# Editing a nanobody against archaeal adenosylmethionine decarboxylase

The surface covered by this nanobody, on an archaeal adenosylmethionine decarboxylase, consisted mainly of helices and an adjoining loop, with hydrophobic side chains set among lysines and other polar residues. Nothing was measured experimentally: all structures and binding effects were computational predictions.

Target sequence: MKIKKLHGLGNHLMLDGYSEAEIHNTMFIENILMGIVKQVKMNAISKPLVINHTADDNLESGITGVIILAESSITIHTYPNKKWFTLDIYSCNEFDIGSAINFLVDKLKVTKYKKQIIMRGEDI

Starting nanobody: QVQLVESGGGLVQPGGSLRLSCVDSRSDFRYYYKNWYRQAPGKERELVAALLGEGITEYADSVKGRFTISRDNAKNTVYLQMRDLKPEDTAVYYCNLESIFPGGDNPWGQGTQVTVSS

The two are predicted to dock like this:
Amino acid sequence: MKIKKLHGLGNHLMLDGYSEAEIHNTMFIENILMGIVKQVKMNAISKPLVINHTADDNLESGITGVIILAESSITIHTYPNKKWFTLDIYSCNEFDIGSAINFLVDKLKVTKYKKQIIMRGEDI
Amino acid sequence: QVQLVESGGGLVQPGGSLRLSCVDSRSDFRYYYKNWYRQAPGKERELVAALLGEGITEYADSVKGRFTISRDNAKNTVYLQMRDLKPEDTAVYYCNLESIFPGGDNPWGQGTQVTVSS
């Protein structure tokens, strides 16, 4: 195993899944973003940006939400007509990934999910 | 200038109910986490309920199923509905707002007494 130089200690959580929550509701998604920020013990440096997008194919319609943190960002994409979402938490600092997943599974009423956890900032 | 005004405390028998209210006069109420804490005599202040967003709540284990936090954004008010009260719920209850922004103001109310006694 090679130990490579790191440019930062960036953990990237990717969570994709099926949700029975109200993922068509922009206020709900805004609240999810605020809740994640609290759960990972960080602070927002911007208001959440939450936009509902109507596509020609209704299966692709949904919400994109973003909240910017001092050294981190959180994004979510929902597809209410598929009951599907994808979510990213990228941070330059450590955060409790297990707590973040538990919060999201509970509050998004996740029925099935896949997670990927990647450390970023490794030298190339 | 931030002013949190709590009300709804009092003396109640075991098994009774009370609803606490906390009114905040600020226009940006939406971007604060809403918390209720309590402090019993000789004990540390503890988080009782948190509202992280509409429908997104957390509760201390000791009050789950009995207490409900909610809000009314039109009135800038957060509520704590307390049911099936027990003597161990006796405490001063405090409303607290917690900004989502760094360096934000995190005001506290002055507290309202809840006493559960037969």

Numbering runs sequentially along each chain and follows no antibody scheme. Initially, the binder's CDR1 reached from target M27 and E30 to K47 and P48, CDR2 lay against the helices, and CDR3 followed the target loop around A44. Each mutant was made from, and compared with, the working design, meaning the best binder so far. Edits were carried forward only when the mutant improved on it.

## 1. Y33->H, G53->Y and E54->Q

Binder Y33 lay against target M34 and K38 and hydrogen-bonded to their backbone. G53 grazed target N31, and E54 grazed F28 and N31. The variant was predicted to bind worse. It could not be placed reliably on the target, and the loss could not be assigned to any one edit.

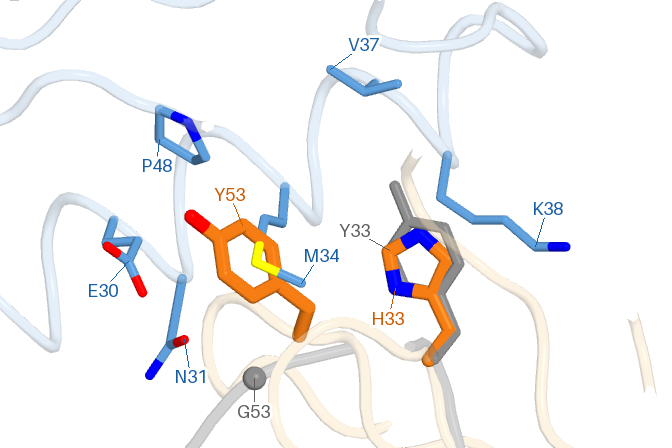
Y33->H and G53->Y are laid onto the earlier pose near target N31, M34 and K38, with old side chains gray, new ones orange and target residues blue. Each close-up shows one of several predicted models, with close polar atoms joined by dashes; the description keeps to bonds found in a majority of the models.

## 2. L52->W and E98->Q

Both original residues met target K38, L52 through packing and E98 through a salt bridge. Against the target, this form performed worse in the predictions than the working design. No dependable pose emerged. Neutralizing the glutamate removed a charge partner for the lysine, and tryptophan may have crowded it.

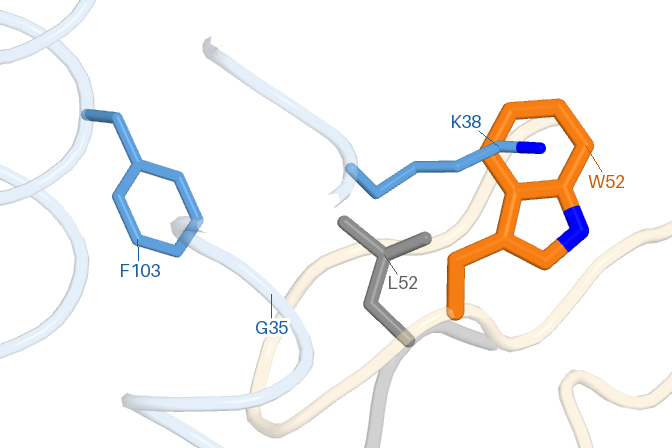
L52->W is shown beside target G35, K38 and F103.

## 3. I100->L

In CDR3, I100 rested on target M34 and A44 and made a backbone hydrogen bond with A44. The mutant looked like an improvement in the model and became the working design.

Leucine kept that packing and also reached target V37 and I67, although the backbone bond was no longer seen. Leucine branches farther from the backbone than isoleucine, which probably let the same volume fit this hydrophobic patch better.

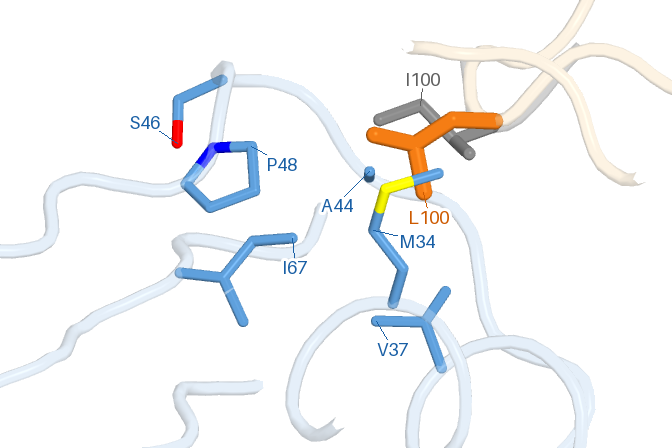
I100->L is shown among target M34, V37, A44 and I67.

## 4. G53->Q

In CDR2, G53 made only glancing contact with target N31. Put simply, the edit was predicted to make the binder stick far less tightly, and it was dropped. The complex was too uncertain to show why. Glycine needs little room and permits unusual backbone angles, and either property may have mattered in this background.

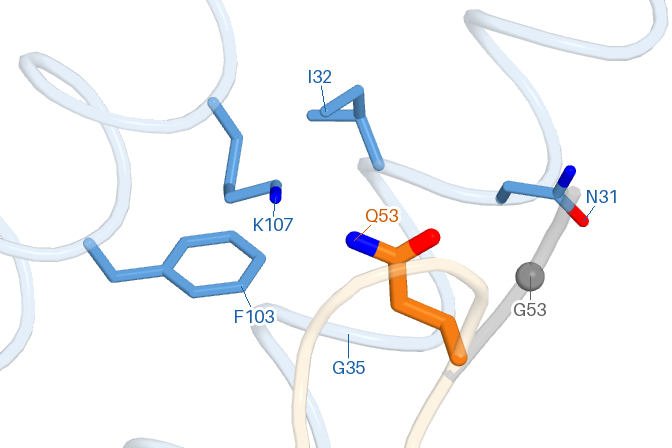
G53->Q is shown near target N31, I32 and G35.

## 5. G53->Q and I56->F

The glutamine edit beside target N31 was paired with a change at I56, which sat against target F28, N31, I32, F103 and K107. This variant was computed to bind far worse than the working design and had no credible pose. Phenylalanine evidently did not compensate for the glutamine, though its own effect remained unknown.

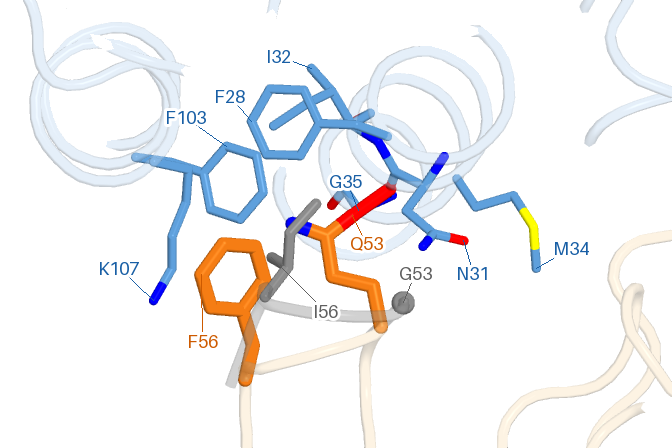
I56->F and G53->Q are shown with target F28, N31, I32, F103 and K107.

## 6. Y32->R and T57->R

Binder Y32 brushed target M34, while the backbone of T57 hydrogen-bonded to target K107. The predicted performance of this form fell below that of the working design. Its placement was unresolved. Added positive charge near a lysine-rich surface may have been unfavorable, but neither arginine was tested alone.

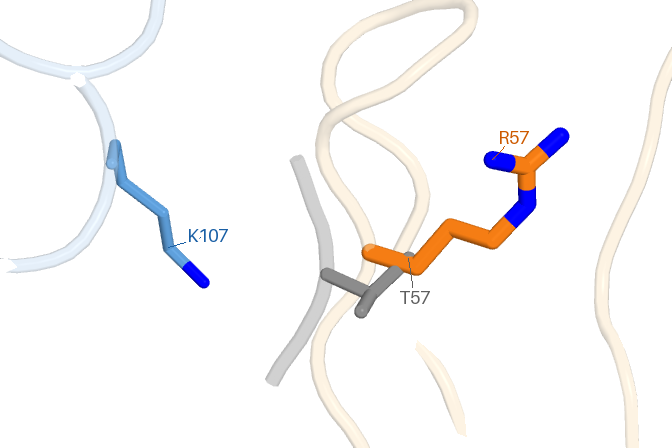
T57->R is shown next to target K107.

## 7. G53->Q, I56->F and P102->R

Binder G53 skimmed target N31, I56 covered the patch around target I32 and F103, and P102 in CDR3 leaned on target N43. In the model, this mutant looked like a step forward, and all three edits joined L100 in the working design.

Q53 now lay against target N31 and M34, and F56 against N31, I32, F103 and K107. R102 touched target I45 and A70 and bonded backbone to backbone with A44. Binder L100 gained hydrogen bonds to target N43 and A44, and binder Y31 reached target M34, while T57 lost its bond to target K107.

Only P102->R distinguished this design from mutant 5, so it accounted for the reversal in this background. Proline lacks a backbone NH and restricts the chain, so its replacement probably helped CDR3 pair with the target loop.

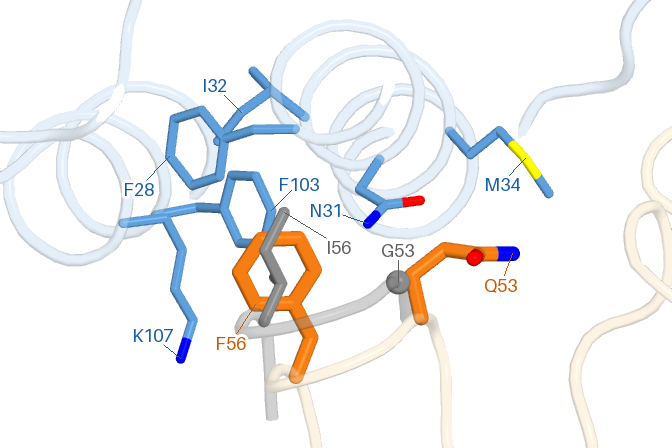
I56->F and G53->Q are shown with target N31, I32, M34, F103 and K107.

## 8. E58->L

Binder E58, in CDR2, had no consistent contact with the target. The edit was predicted to loosen binding and was not kept.

The pose shifted, bringing L58 against target K38 and F103 and binder L47 and A50 against K38. However, binder R30 lost its salt bridge to target E30, and Y31 lost contact with target M34 and K47. These CDR1 losses may have outweighed the new packing.

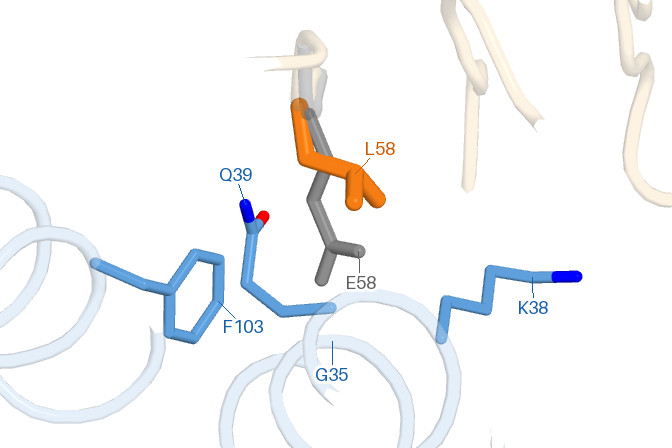
E58->L is shown near target G35, K38 and F103, with the old binder laid onto the new pose.

## 9. R30->S, L52->F and E98->D

Binder R30 and E98 formed salt bridges with target E30 and K38, respectively, and L52 also touched K38. The variant was expected to bind far worse, and no trustworthy pose was found. Serine lacks the charge, aspartate has a shorter reach and phenylalanine needs more space, so any of them could have contributed.

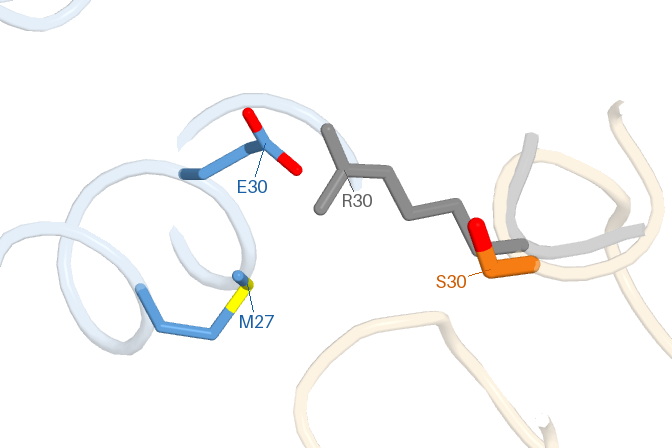
R30->S is laid onto the earlier pose beside target M27 and E30.

## 10. L100->M and F101->V

Binder L100 nestled among target M34, V37, A44, P48 and I67, while F101 covered target A44, S46 and K47. Against the target, this form performed far worse in the predictions than the working design. It had no well-defined pose. A more flexible methionine, a smaller valine or both may have spoiled the fit of CDR3.

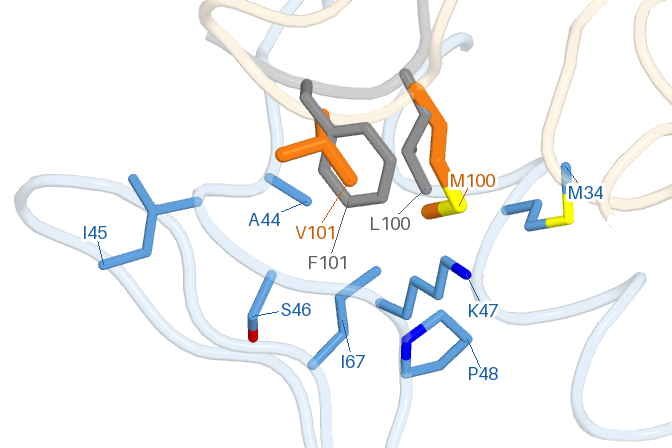
L100->M and F101->V are shown with target M34, A44, S46, K47 and I67.

## 11. Y31->D

In CDR1, Y31 lay against target M34, K47 and P48. The modelled mutant looked like a large step backward and could not be positioned with confidence. Although aspartate might have attracted the lysine, the broad packing surface of the aromatic ring was probably worth more.

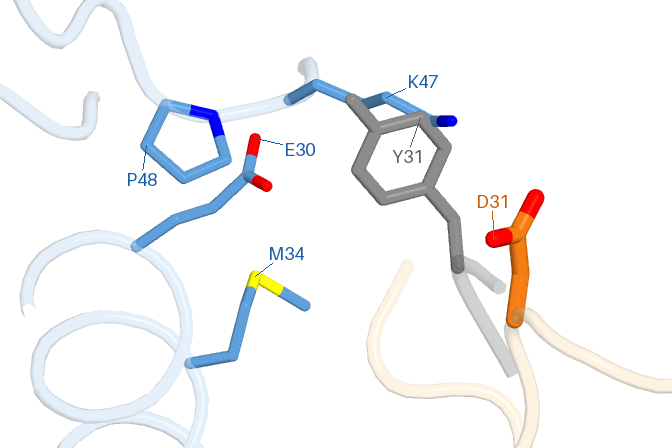
Y31->D is shown near target M34, K47 and P48.

## 12. L100->V and F101->P

Binder L100 filled the patch around target V37 and I67, and F101 followed the target loop at A44, S46 and K47. Put simply, these edits made the binder stick less tightly in the prediction.

V100 retained packing only with target M34, while P101 met I45, S46 and K47. Valine was probably too short for the patch, although the proline's contribution could not be separated.

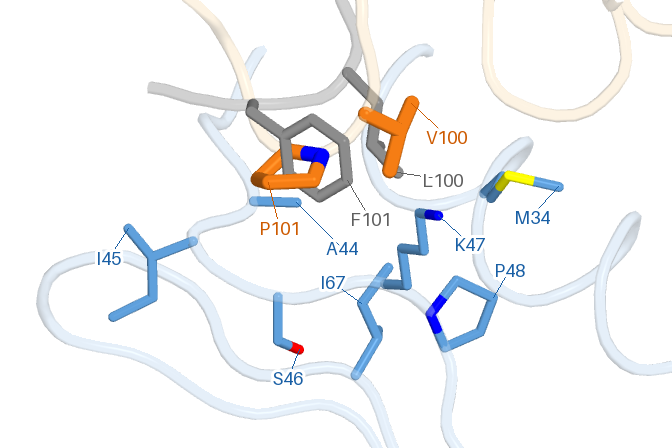
L100->V and F101->P are shown with target M34, I45, S46, K47 and I67.

## 13. Y33->R

Binder Y33 rested on target M34 and K38 and hydrogen-bonded to the M34 backbone. The variant was predicted to bind far worse, with no reliable arrangement of the complex. Arginine removed the ring and may also have placed a positive charge too close to target K38.

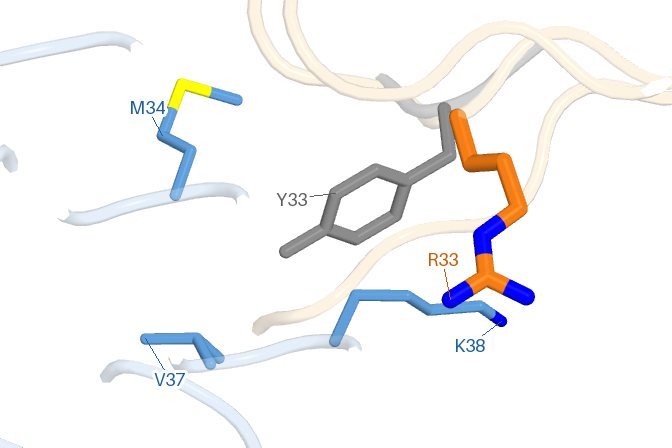
Y33->R is laid onto the earlier pose beside target M34, V37 and K38.

## 14. Y33->F and R102->G

Binder Y33 supplied packing and a hydrogen bond at target M34, while R102 bonded to target A44 and touched I45 and A70. This mutant looked like a step backward in the model.

F33 still contacted target M34 and K38 but lacked the hydroxyl for the hydrogen bond. G102 merely grazed target N43, and binder L100 lost its bond to that residue. Either edit could explain the decline. Since glycine has a backbone NH yet lost the A44 bond, that group alone seemed insufficient at position 102.

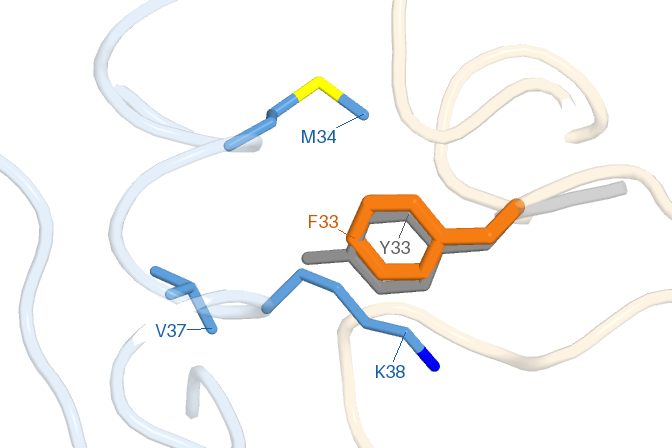
Y33->F is shown beside target M34, V37 and K38.

## 15. F101->L

The ring of binder F101 spanned target A44, S46 and K47. The leucine form was computed to perform worse than the working design.

L101 reached only target K47. Binder Y33 also lost its packing and hydrogen bond with target M34. The ring probably both covered the loop and helped seat the neighboring interface, which hydrophobicity alone did not achieve.

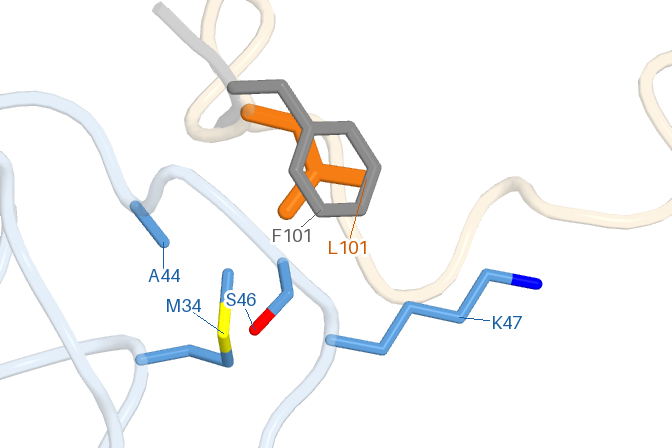
F101->L is shown with target A44, S46 and K47.

## 16. D28->Y and Y33->R

Binder D28 had no lasting target contact, whereas Y33 engaged target M34 and K38. Together, the edits were predicted to make the binder stick far less tightly, and its pose was uncertain. The result resembled mutant 13, suggesting that D28->Y could not offset the cost of Y33->R.

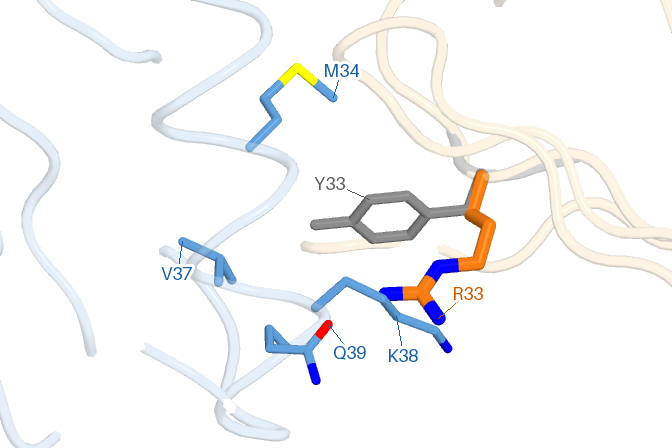
Y33->R is laid onto the earlier pose near target M34, V37, K38 and Q39.

## 17. G55->N and E58->L

Neither G55 nor E58 in the binder's CDR2 touched the target consistently. The variant was predicted to bind far better and became the working design.

L58 settled against target G35, K38 and F103, and binder L47 and A50 met K38, while binder L52 exchanged K38 for target N31. Binder Y31 again lost target M34, but unlike in mutant 8, it kept K47, and the R30 salt bridge survived.

G55->N was the only difference from mutant 8, yet N55 made no steady target contact, so direct contacts did not explain its effect. It may have shaped CDR2 so that the leucine could pack without displacing CDR1.

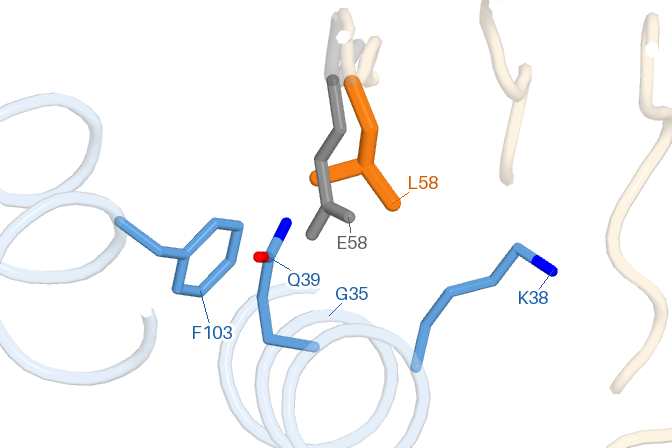
E58->L is shown near target G35, K38 and F103, with the old binder laid onto the new pose.

## What the target favored

Mutant 17 was the best design overall, with predicted binding far better than the start. It carried G53->Q, G55->N, I56->F, E58->L, I100->L and P102->R.

Final nanobody: QVQLVESGGGLVQPGGSLRLSCVDSRSDFRYYYKNWYRQAPGKERELVAALLQENFTLYADSVKGRFTISRDNAKNTVYLQMRDLKPEDTAVYYCNLESLFRGGDNPWGQGTQVTVSS

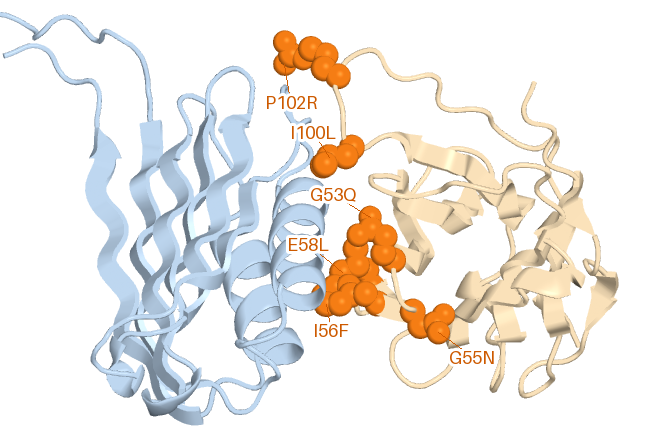
The whole final complex is shown with the target pale blue, the binder pale orange and side chains that differ from the start as orange spheres.

Along the target loop, the predictions favored leucine at binder position 100, reaching target V37 and I67, and phenylalanine at 101. Arginine at 102 accompanied backbone pairing with target A44. In CDR1, they favored tyrosine at 31, against target K47 and P48, and at 33, against M34 and K38.

On the helices, the favored design placed hydrophobic F56 and L58 around target F103. It surrounded target K38 with nonpolar side chains while binder E98 met its charge, and it paired binder R30 with target E30, although neither salt bridge was edited in isolation.

The predictions argued against arginine at binder position 33, aspartate at 31 and smaller side chains at 101. They also argued against separating edits that worked together: Q53 was favored only alongside F56 and R102, and L58 only alongside N55.